A glycine-rich loop is difficult to grip: it offers backbone for hydrogen bonds but few side chains to pack against. A binder must fit closely over it while accommodating the nonpolar and charged groups on either side. Such is the site on this target, a pyruvate/ketoisovalerate oxidoreductase catalytic domain-containing protein from candidate-phyla bacteria. All structures and outcomes here are computed, and no affinity has been measured.

Target sequence: MNKNFNIVILGVGGQGLMTLLRVLSEAAFANGLDVKTSELHGLSQRGGSVSVYIRFGDKVWSPLAPQGQADLIIALEQQEALNGLYFANKETVFLVNQYETPTLAQSANQAEIEAELRKITEKVNFLPASELCQKQLANEVVSGVYLLGYALNNGYLPLKKETVIEAIKKTMPEKYQDLNIKALSLP

The starting minibinder, 67 residues long: YDLEDILRKLGLTEEEFEEFLKSADEEDAFRVFEFIYDLESTKDPEVLRIYIKQFLEFIRKFLKKNQ

Predicted complex (target, then binder):
Amino acid sequence: MNKNFNIVILGVGGQGLMTLLRVLSEAAFANGLDVKTSELHGLSQRGGSVSVYIRFGDKVWSPLAPQGQADLIIALEQQEALNGLYFANKETVFLVNQYETPTLAQSANQAEIEAELRKITEKVNFLPASELCQKQLANEVVSGVYLLGYALNNGYLPLKKETVIEAIKKTMPEKYQDLNIKALSLP
Amino acid sequence: YDLEDILRKLGLTEEEFEEFLKSADEEDAFRVFEFIYDLESTKDPEVLRIYIKQFLEFIRKFLKKNQ
Repeated sequence: MNKNFNIVILGVGGQGLMTLLRVLSEAAFANGLDVKTSELHGLSQRGGSVSVYIRFGDKVWSPLAPQGQADLIIALEQQEALNGLYFANKETVFLVNQYETPTLAQSANQAEIEAELRKITEKVNFLPASELCQKQLANEVVSGVYLLGYALNNGYLPLKKETVIEAIKKTMPEKYQDLNIKALSLP
Repeated sequence: YDLEDILRKLGLTEEEFEEFLKSADEEDAFRVFEFIYDLESTKDPEVLRIYIKQFLEFIRKFLKKNQ
């Protein structure tokens, strides 16, 4: 690929931000791609939000997340999706988990969030990843990996599913590998 | 980051924490893994501080749930 592929993951601690970063980085590296990552904070007024930015391609010169350059934005919960607007352009795909952390401030409902995202791009997907992972796997914590599987199945992520499975096996403790492979395969 | 220092804020030794994790259901145990990995992996001091706060909040609820 002549251009870098840019992924932004939005969430709060314990939602799998760094796990997804590591799985994606390993999968891209296994394909011989250069990878750079960065972490950002303080993007919203609600506090506690963290963003990670993953860039991969034939050569990546900077880990910095440029305005309007995201190809894929994964929001691990609904309220975090609005923090992605800075990175979005008309071709950006949003994958938004229909989940809200009960103890954090909520500034908008789903319809309001969707309306704001659609001002930038038509490629907006709200997904009940936490609910499906809870019902099918008894574990909502793997919802981020579900979202990766959705991206793979829909061609939103230029990686092979087999490569991502191998990345899970290489990066996660053995006791969690089967759970996460099942989550990746659910969509 | 220093897990012993964080656990000390909760009044726990590492041994007590490990015993507590053995009693946790699989979902809670995986959430703890995700938090610890966040703490281990972050390079930004301000992100680390955010993660520590969120981890303490989670563990306090987890301890309360299992009393």

The binder meets the site mainly through its third and fourth helices. Edited residues always belong to the binder, and the residues they touch belong to the target. Each step is compared with the current lead, initially the starting design.

The first step puts tyrosine in place of Arg31 and glutamate in place of Thr42. The arginine hydrogen-bonds to the Gly14 backbone, packs against Val141 and forms a salt bridge with Glu140; the threonine hydrogen-bonds to Glu39. Predicted binding is much weaker, and no reliable pose emerges. Losing the arginine's bonds or bringing a negative charge near Glu39 could be responsible.

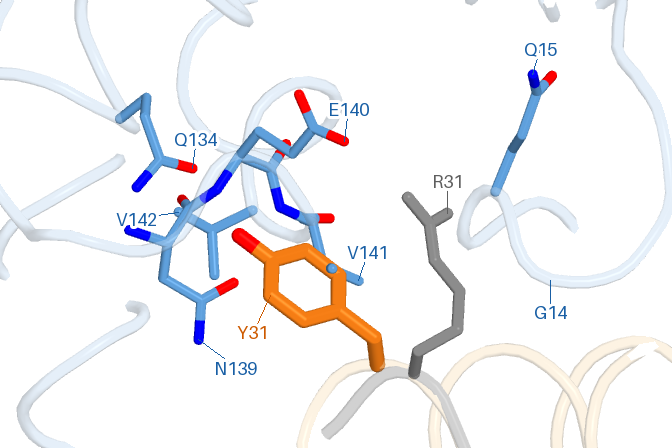
Tyrosine in place of Arg31, overlaid on the earlier pose near target Gly14, Glu140 and Val141, with the old side chain gray, the new orange and the target blue. In every panel, a dashed line is a polar contact in that particular model; some don't hold up in repeat predictions, and the text doesn't count them.

Next comes tyrosine in place of Phe35, which lies on Gly13 and Gly14, with arginine in place of Tyr51, which touches Gly13 and Val50. The pair weakens predicted binding. Tyr35 keeps both contacts, but Arg51 retains only Val50, and binder Asp38 and Thr42 each lose a hydrogen bond. The fit over the loop may have loosened.

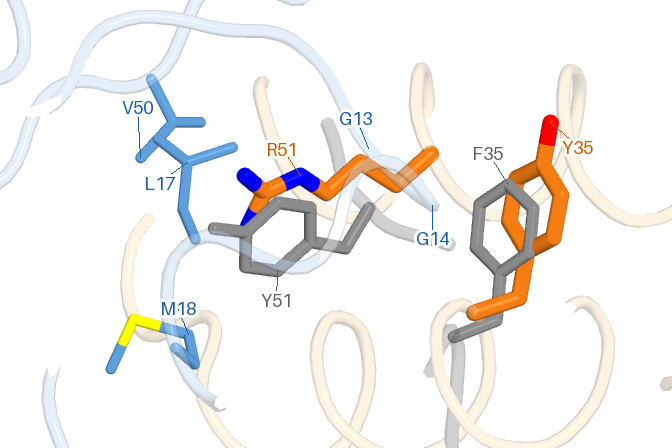
Tyr35 and Arg51 beside target Gly13, Gly14 and Val50.

Step three tries aspartate in place of Glu34 and glutamine in place of Glu46. Glu34 rests on Gly14 and hydrogen-bonds to Thr19, while Glu46 lies against His41. Predicted binding becomes far weaker. With no dependable pose, the cause is uncertain, though aspartate may be too short to reach Thr19.

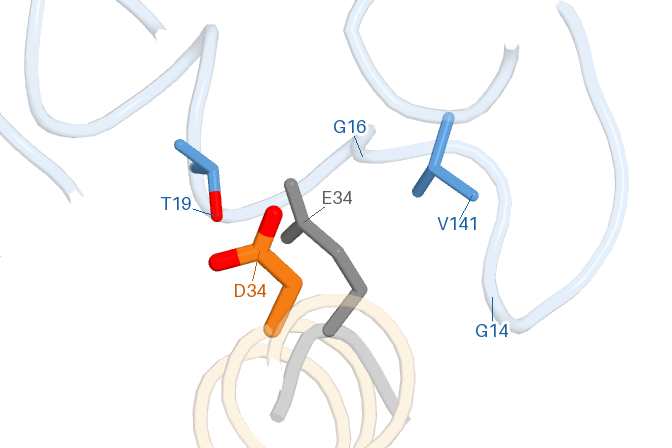
Aspartate in place of Glu34, overlaid on the earlier pose near target Gly14 and Thr19.

Glutamine in place of the same Glu34 is then paired with phenylalanine in place of Lys61, which only grazes Thr103. The result is weaker predicted binding. Phe61 packs against Thr103, while Gln34 bonds to the Gly14 backbone and gives up Thr19. Removing the charge at 34 may achieve little without filling the space.

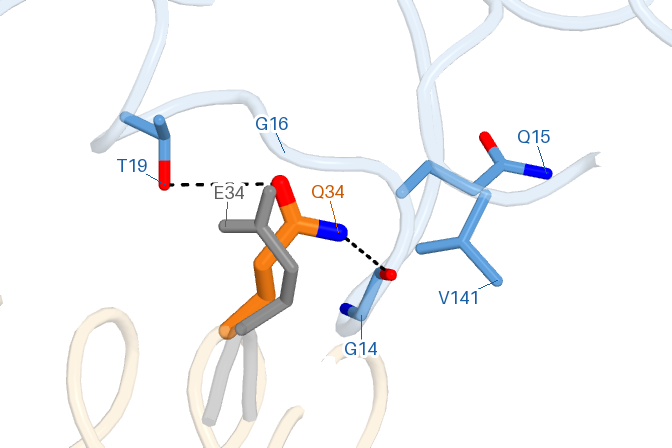
Glutamine in place of Glu34 near target Gly14, Thr19 and Val141.

Step five introduces leucine in place of Glu27 and tryptophan in place of Phe35, the ring on the glycines. Glu27 touches Asn139 and hydrogen-bonds to the Glu140 backbone, despite their like charges. Binding is predicted to be weaker. Leu27 finds no lasting partner, and although Trp35 still covers the glycines, binder Arg31 and Glu34 lose Gly14. These losses probably outweigh new contacts at the edge of the site.

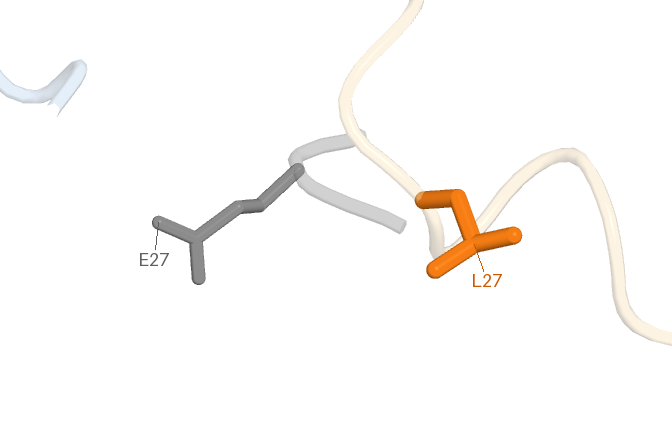
Leucine in place of Glu27, with the old binder overlaid on the new pose and no target residue near enough to draw.

Step six places leucine in place of Phe30, which packs against Val141, Val142 and Tyr176, and phenylalanine in place of Glu34, the partner of Gly14 and Thr19. Predicted binding is stronger, and this design becomes the current lead. Leu30 keeps Val141 and Tyr176, while Phe34 spans Gly14, Gly16, Thr19 and Val141. A flat ring plausibly suits the exposed backbone, and the smaller leucine one turn away may give it room. The gain belongs to the pair, and comes despite binder Arg31 losing its salt bridge.

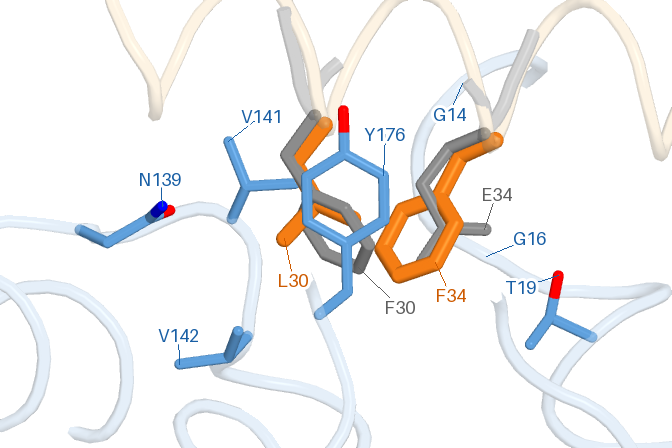
Leu30 and Phe34 among target Gly14, Gly16, Thr19, Val141 and Tyr176.

The seventh step combines leucine in place of Phe35, over the glycines, with tryptophan in place of Tyr37, which packs against Met18, Thr19 and Arg22 and hydrogen-bonds to that arginine. Much weaker binding is predicted, without a trustworthy pose. Leucine may cover the glycines poorly, or tryptophan may crowd the target helix.

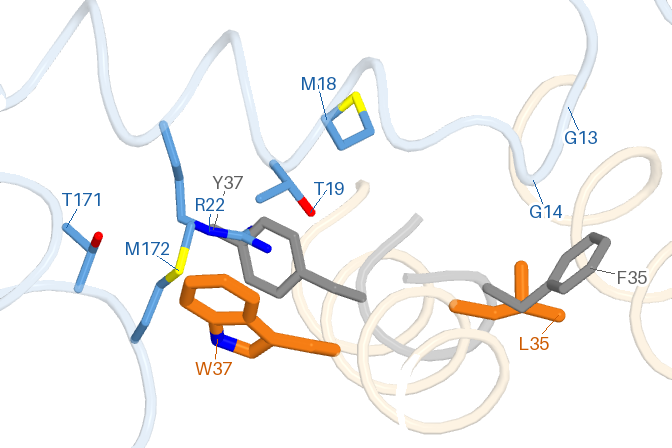
Leu35 and Trp37 with target Gly13, Gly14, Met18 and Arg22.

On the fourth helix, leucine in place of Glu46 accompanies phenylalanine in place of Tyr51. The original residues touch His41 and the Gly13–Val50 patch, respectively. Predicted binding is far weaker, and the binder's placement is uncertain. Both edits remove polar groups, but the contacts do not reveal which matters.

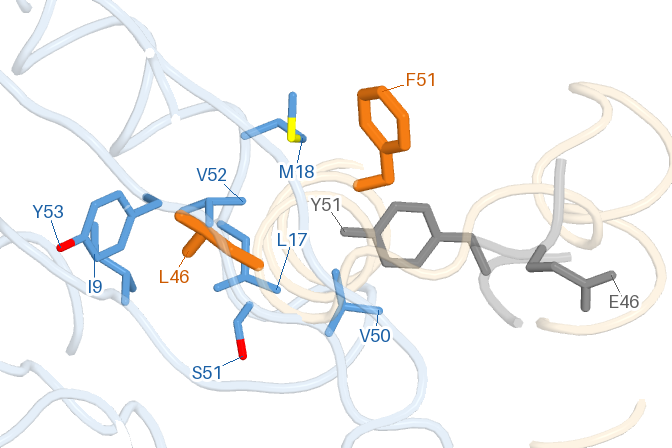
Leu46 and Phe51, overlaid on the earlier pose, with target Leu17, Met18 and Val50.

Step nine uses phenylalanine in place of Tyr37, removing the hydroxyl near Arg22, and tryptophan in place of Ile50, which packs against Gly48 and Val50. The computed binding is much weaker, with no convincing pose. Crowding by tryptophan is one possibility; a ring left without its hydrogen bond is another.

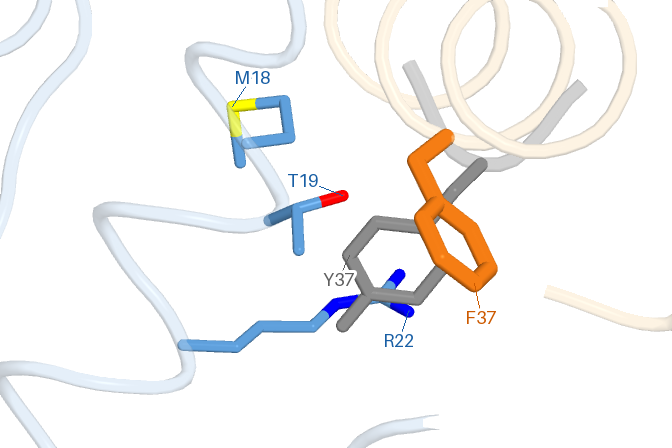
Phenylalanine in place of Tyr37 near target Met18, Thr19 and Arg22.

Two earlier edits now meet: tyrosine in place of Arg31 and leucine in place of Phe35. Both original residues touch Gly14, the arginine through a hydrogen bond as well. Predicted binding proves far weaker, and no pose is secure. Each edit has now fared badly with two different partners, suggesting that the loop favors the original side chains.

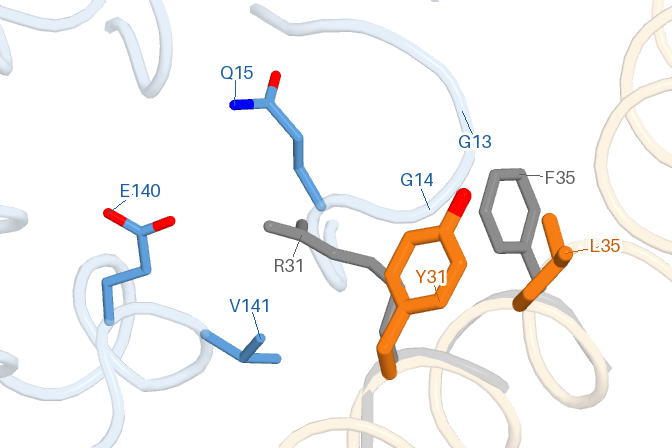
Tyr31 and Leu35 near target Gly13, Gly14 and Val141.

Step eleven brings alanine in place of Leu30, which sits against Val141 and Tyr176, and tyrosine in place of Glu46, beside His41. The pair makes predicted binding much weaker and leaves the pose unresolved. Alanine may open a cavity, although all three replacements of Glu46 have also accompanied large losses.

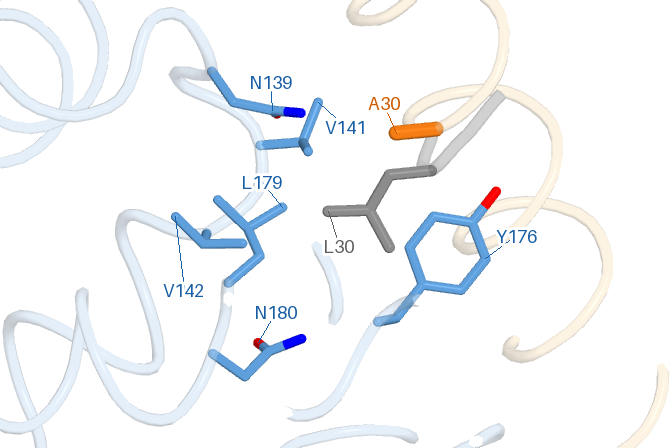
Alanine in place of Leu30 near target Val141, Val142 and Tyr176.

At the periphery come lysine in place of Glu15, which has no persistent target contact, and proline in place of Glu26, which brushes Asn139 and Leu179. Stronger binding is predicted, and both edits enter the current lead. Lys15 remains away from the target and Pro26 only skims Asn139, so contacts do not explain the gain. Proline may steady the start of the third helix, or reducing the binder's negative charge may help.

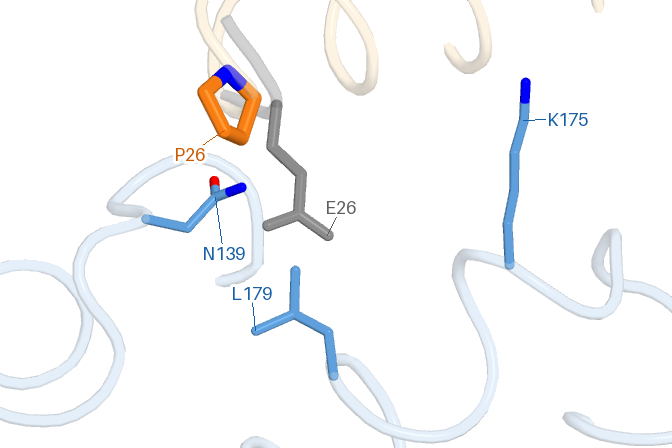
Proline in place of Glu26 near target Asn139 and Leu179.

Step thirteen takes histidine in place of Phe33, which packs against Pro173 and Tyr176, and glutamate in place of Asp38, which hydrogen-bonds to the backbones of Gly14 and Met18. Predicted binding is far weaker. His33 loses Pro173, Glu38 loses the Met18 bond, and binder Ser41 and Thr42 also shed contacts. Histidine may be too polar for its patch, and glutamate too long to bridge both backbone sites.

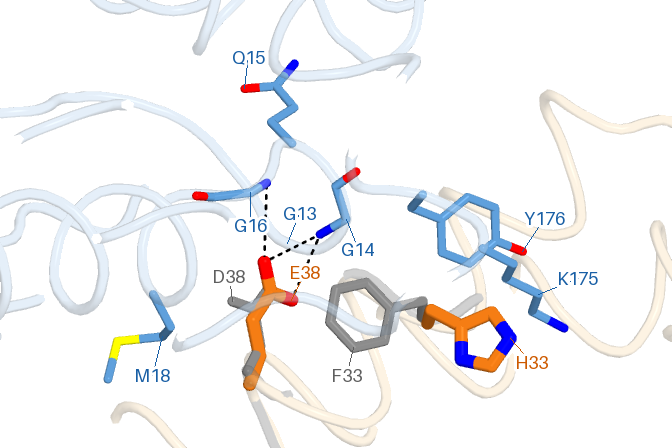
His33 and Glu38 with target Gly14, Met18 and Tyr176.

Then comes isoleucine in place of Ala29, whose backbone hydrogen-bonds to Tyr176, with glutamine in place of Lys61, at the fringe near Thr103. This gives much weaker predicted binding. Gln61 packs against Thr103, but Ile29 loses the hydrogen bond and hardly reaches Tyr176. Its branched side chain may prevent a close approach.

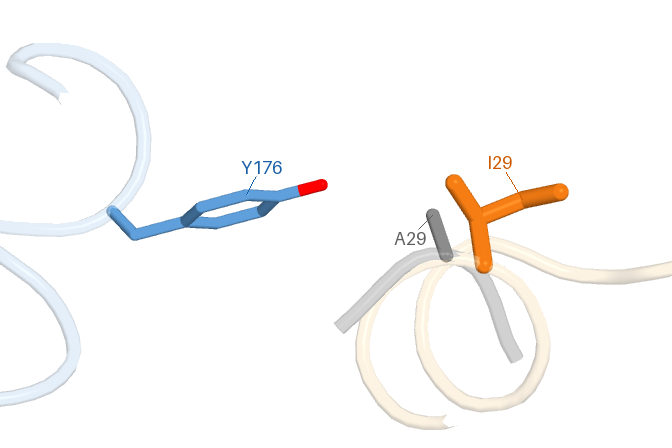
Isoleucine in place of Ala29 beside target Tyr176.

Step fifteen tests asparagine in place of Lys43, whose backbone bonds to Glu39, and isoleucine in place of Val47, which touches His41 and Val50. Predicted binding is essentially unchanged, and the current lead stands. Ile47 adds packing with Glu39 and Leu40, while Asn43 loses the backbone bond, so the effects may cancel.

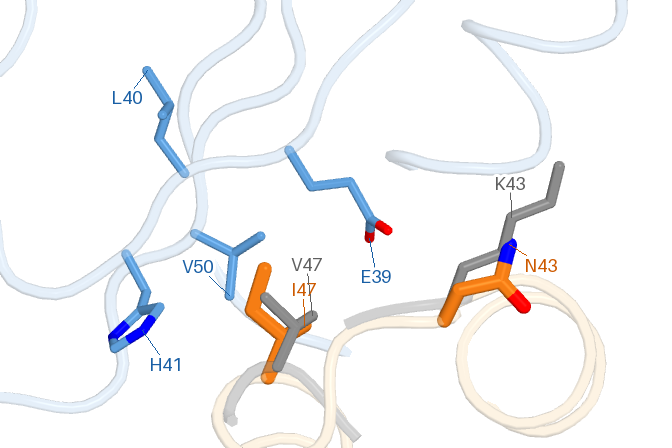
Asn43 and Ile47 near target Glu39, Leu40, His41 and Val50.

The next step sets isoleucine in place of Tyr37 and alanine in place of Thr42, whose side chains hydrogen-bond to Arg22 and Glu39, respectively. Predicted binding grows stronger, and both edits are kept. Ile37 preserves the packing against Met18, Thr19 and Arg22, while Ala42 makes only glancing contacts. Target Arg22 now forms a salt bridge with binder Glu40 and a hydrogen bond with binder Ser41. Removing the ring may let the arginine reach these partners, an opening that phenylalanine and tryptophan would not offer.

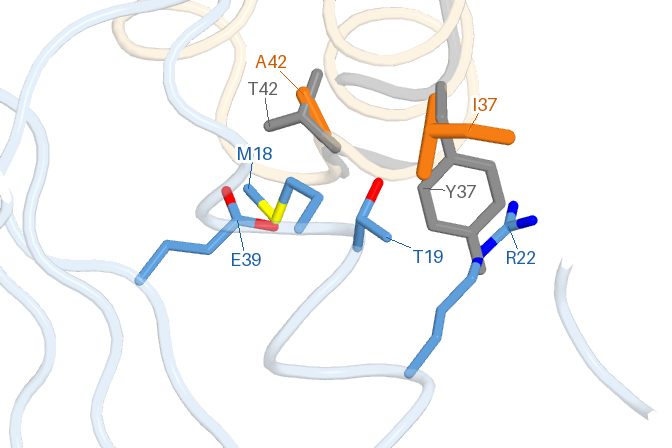
Ile37 and Ala42 with target Met18, Thr19, Arg22 and Glu39.

This design is the best overall, with a confidently modelled interface and far stronger predicted binding than the start. It carries Lys15, Pro26, Leu30, Phe34, Ile37 and Ala42.

Final sequence: YDLEDILRKLGLTEKEFEEFLKSADPEDALRVFFFIIDLESAKDPEVLRIYIKQFLEFIRKFLKKNQ

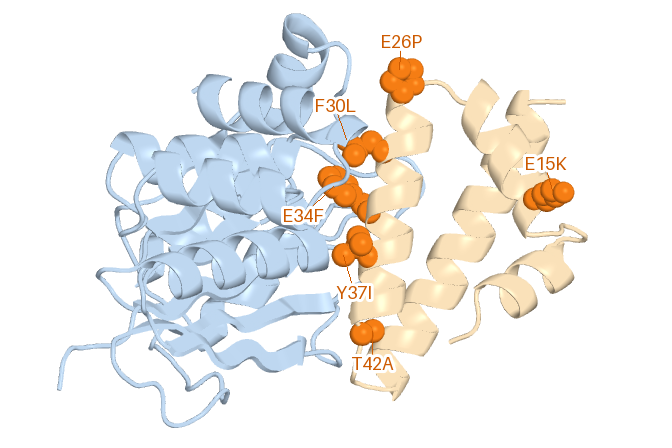
The final complex, with the target pale blue, the binder pale orange and the changed side chains as orange spheres.

Because edits came in pairs, preferences at single positions remain inferences. Over the target's glycine loop, the predictions favor phenylalanines at binder positions 34 and 35, with Glu27, Arg31, Asp38 and Gln54 bonding to exposed target backbone. Around target Val141, Pro173 and Tyr176, they favor a small residue at binder position 29, leucine at 30 and a nonpolar ring at 33. Against the target's Met18–Arg22 helix, they favor a branched aliphatic residue at 37, with binder Glu40 and Ser41 available to the arginine and alanine nearby at 42. The binder's fourth helix fares best keeping Glu46, Ile50 and Tyr51 against target His41, Gly48 and Val50. The predictions discourage added bulk at 29, 37 or 50, a tiny side chain at 30, and edits that sacrifice hydrogen bonds to the target's backbone.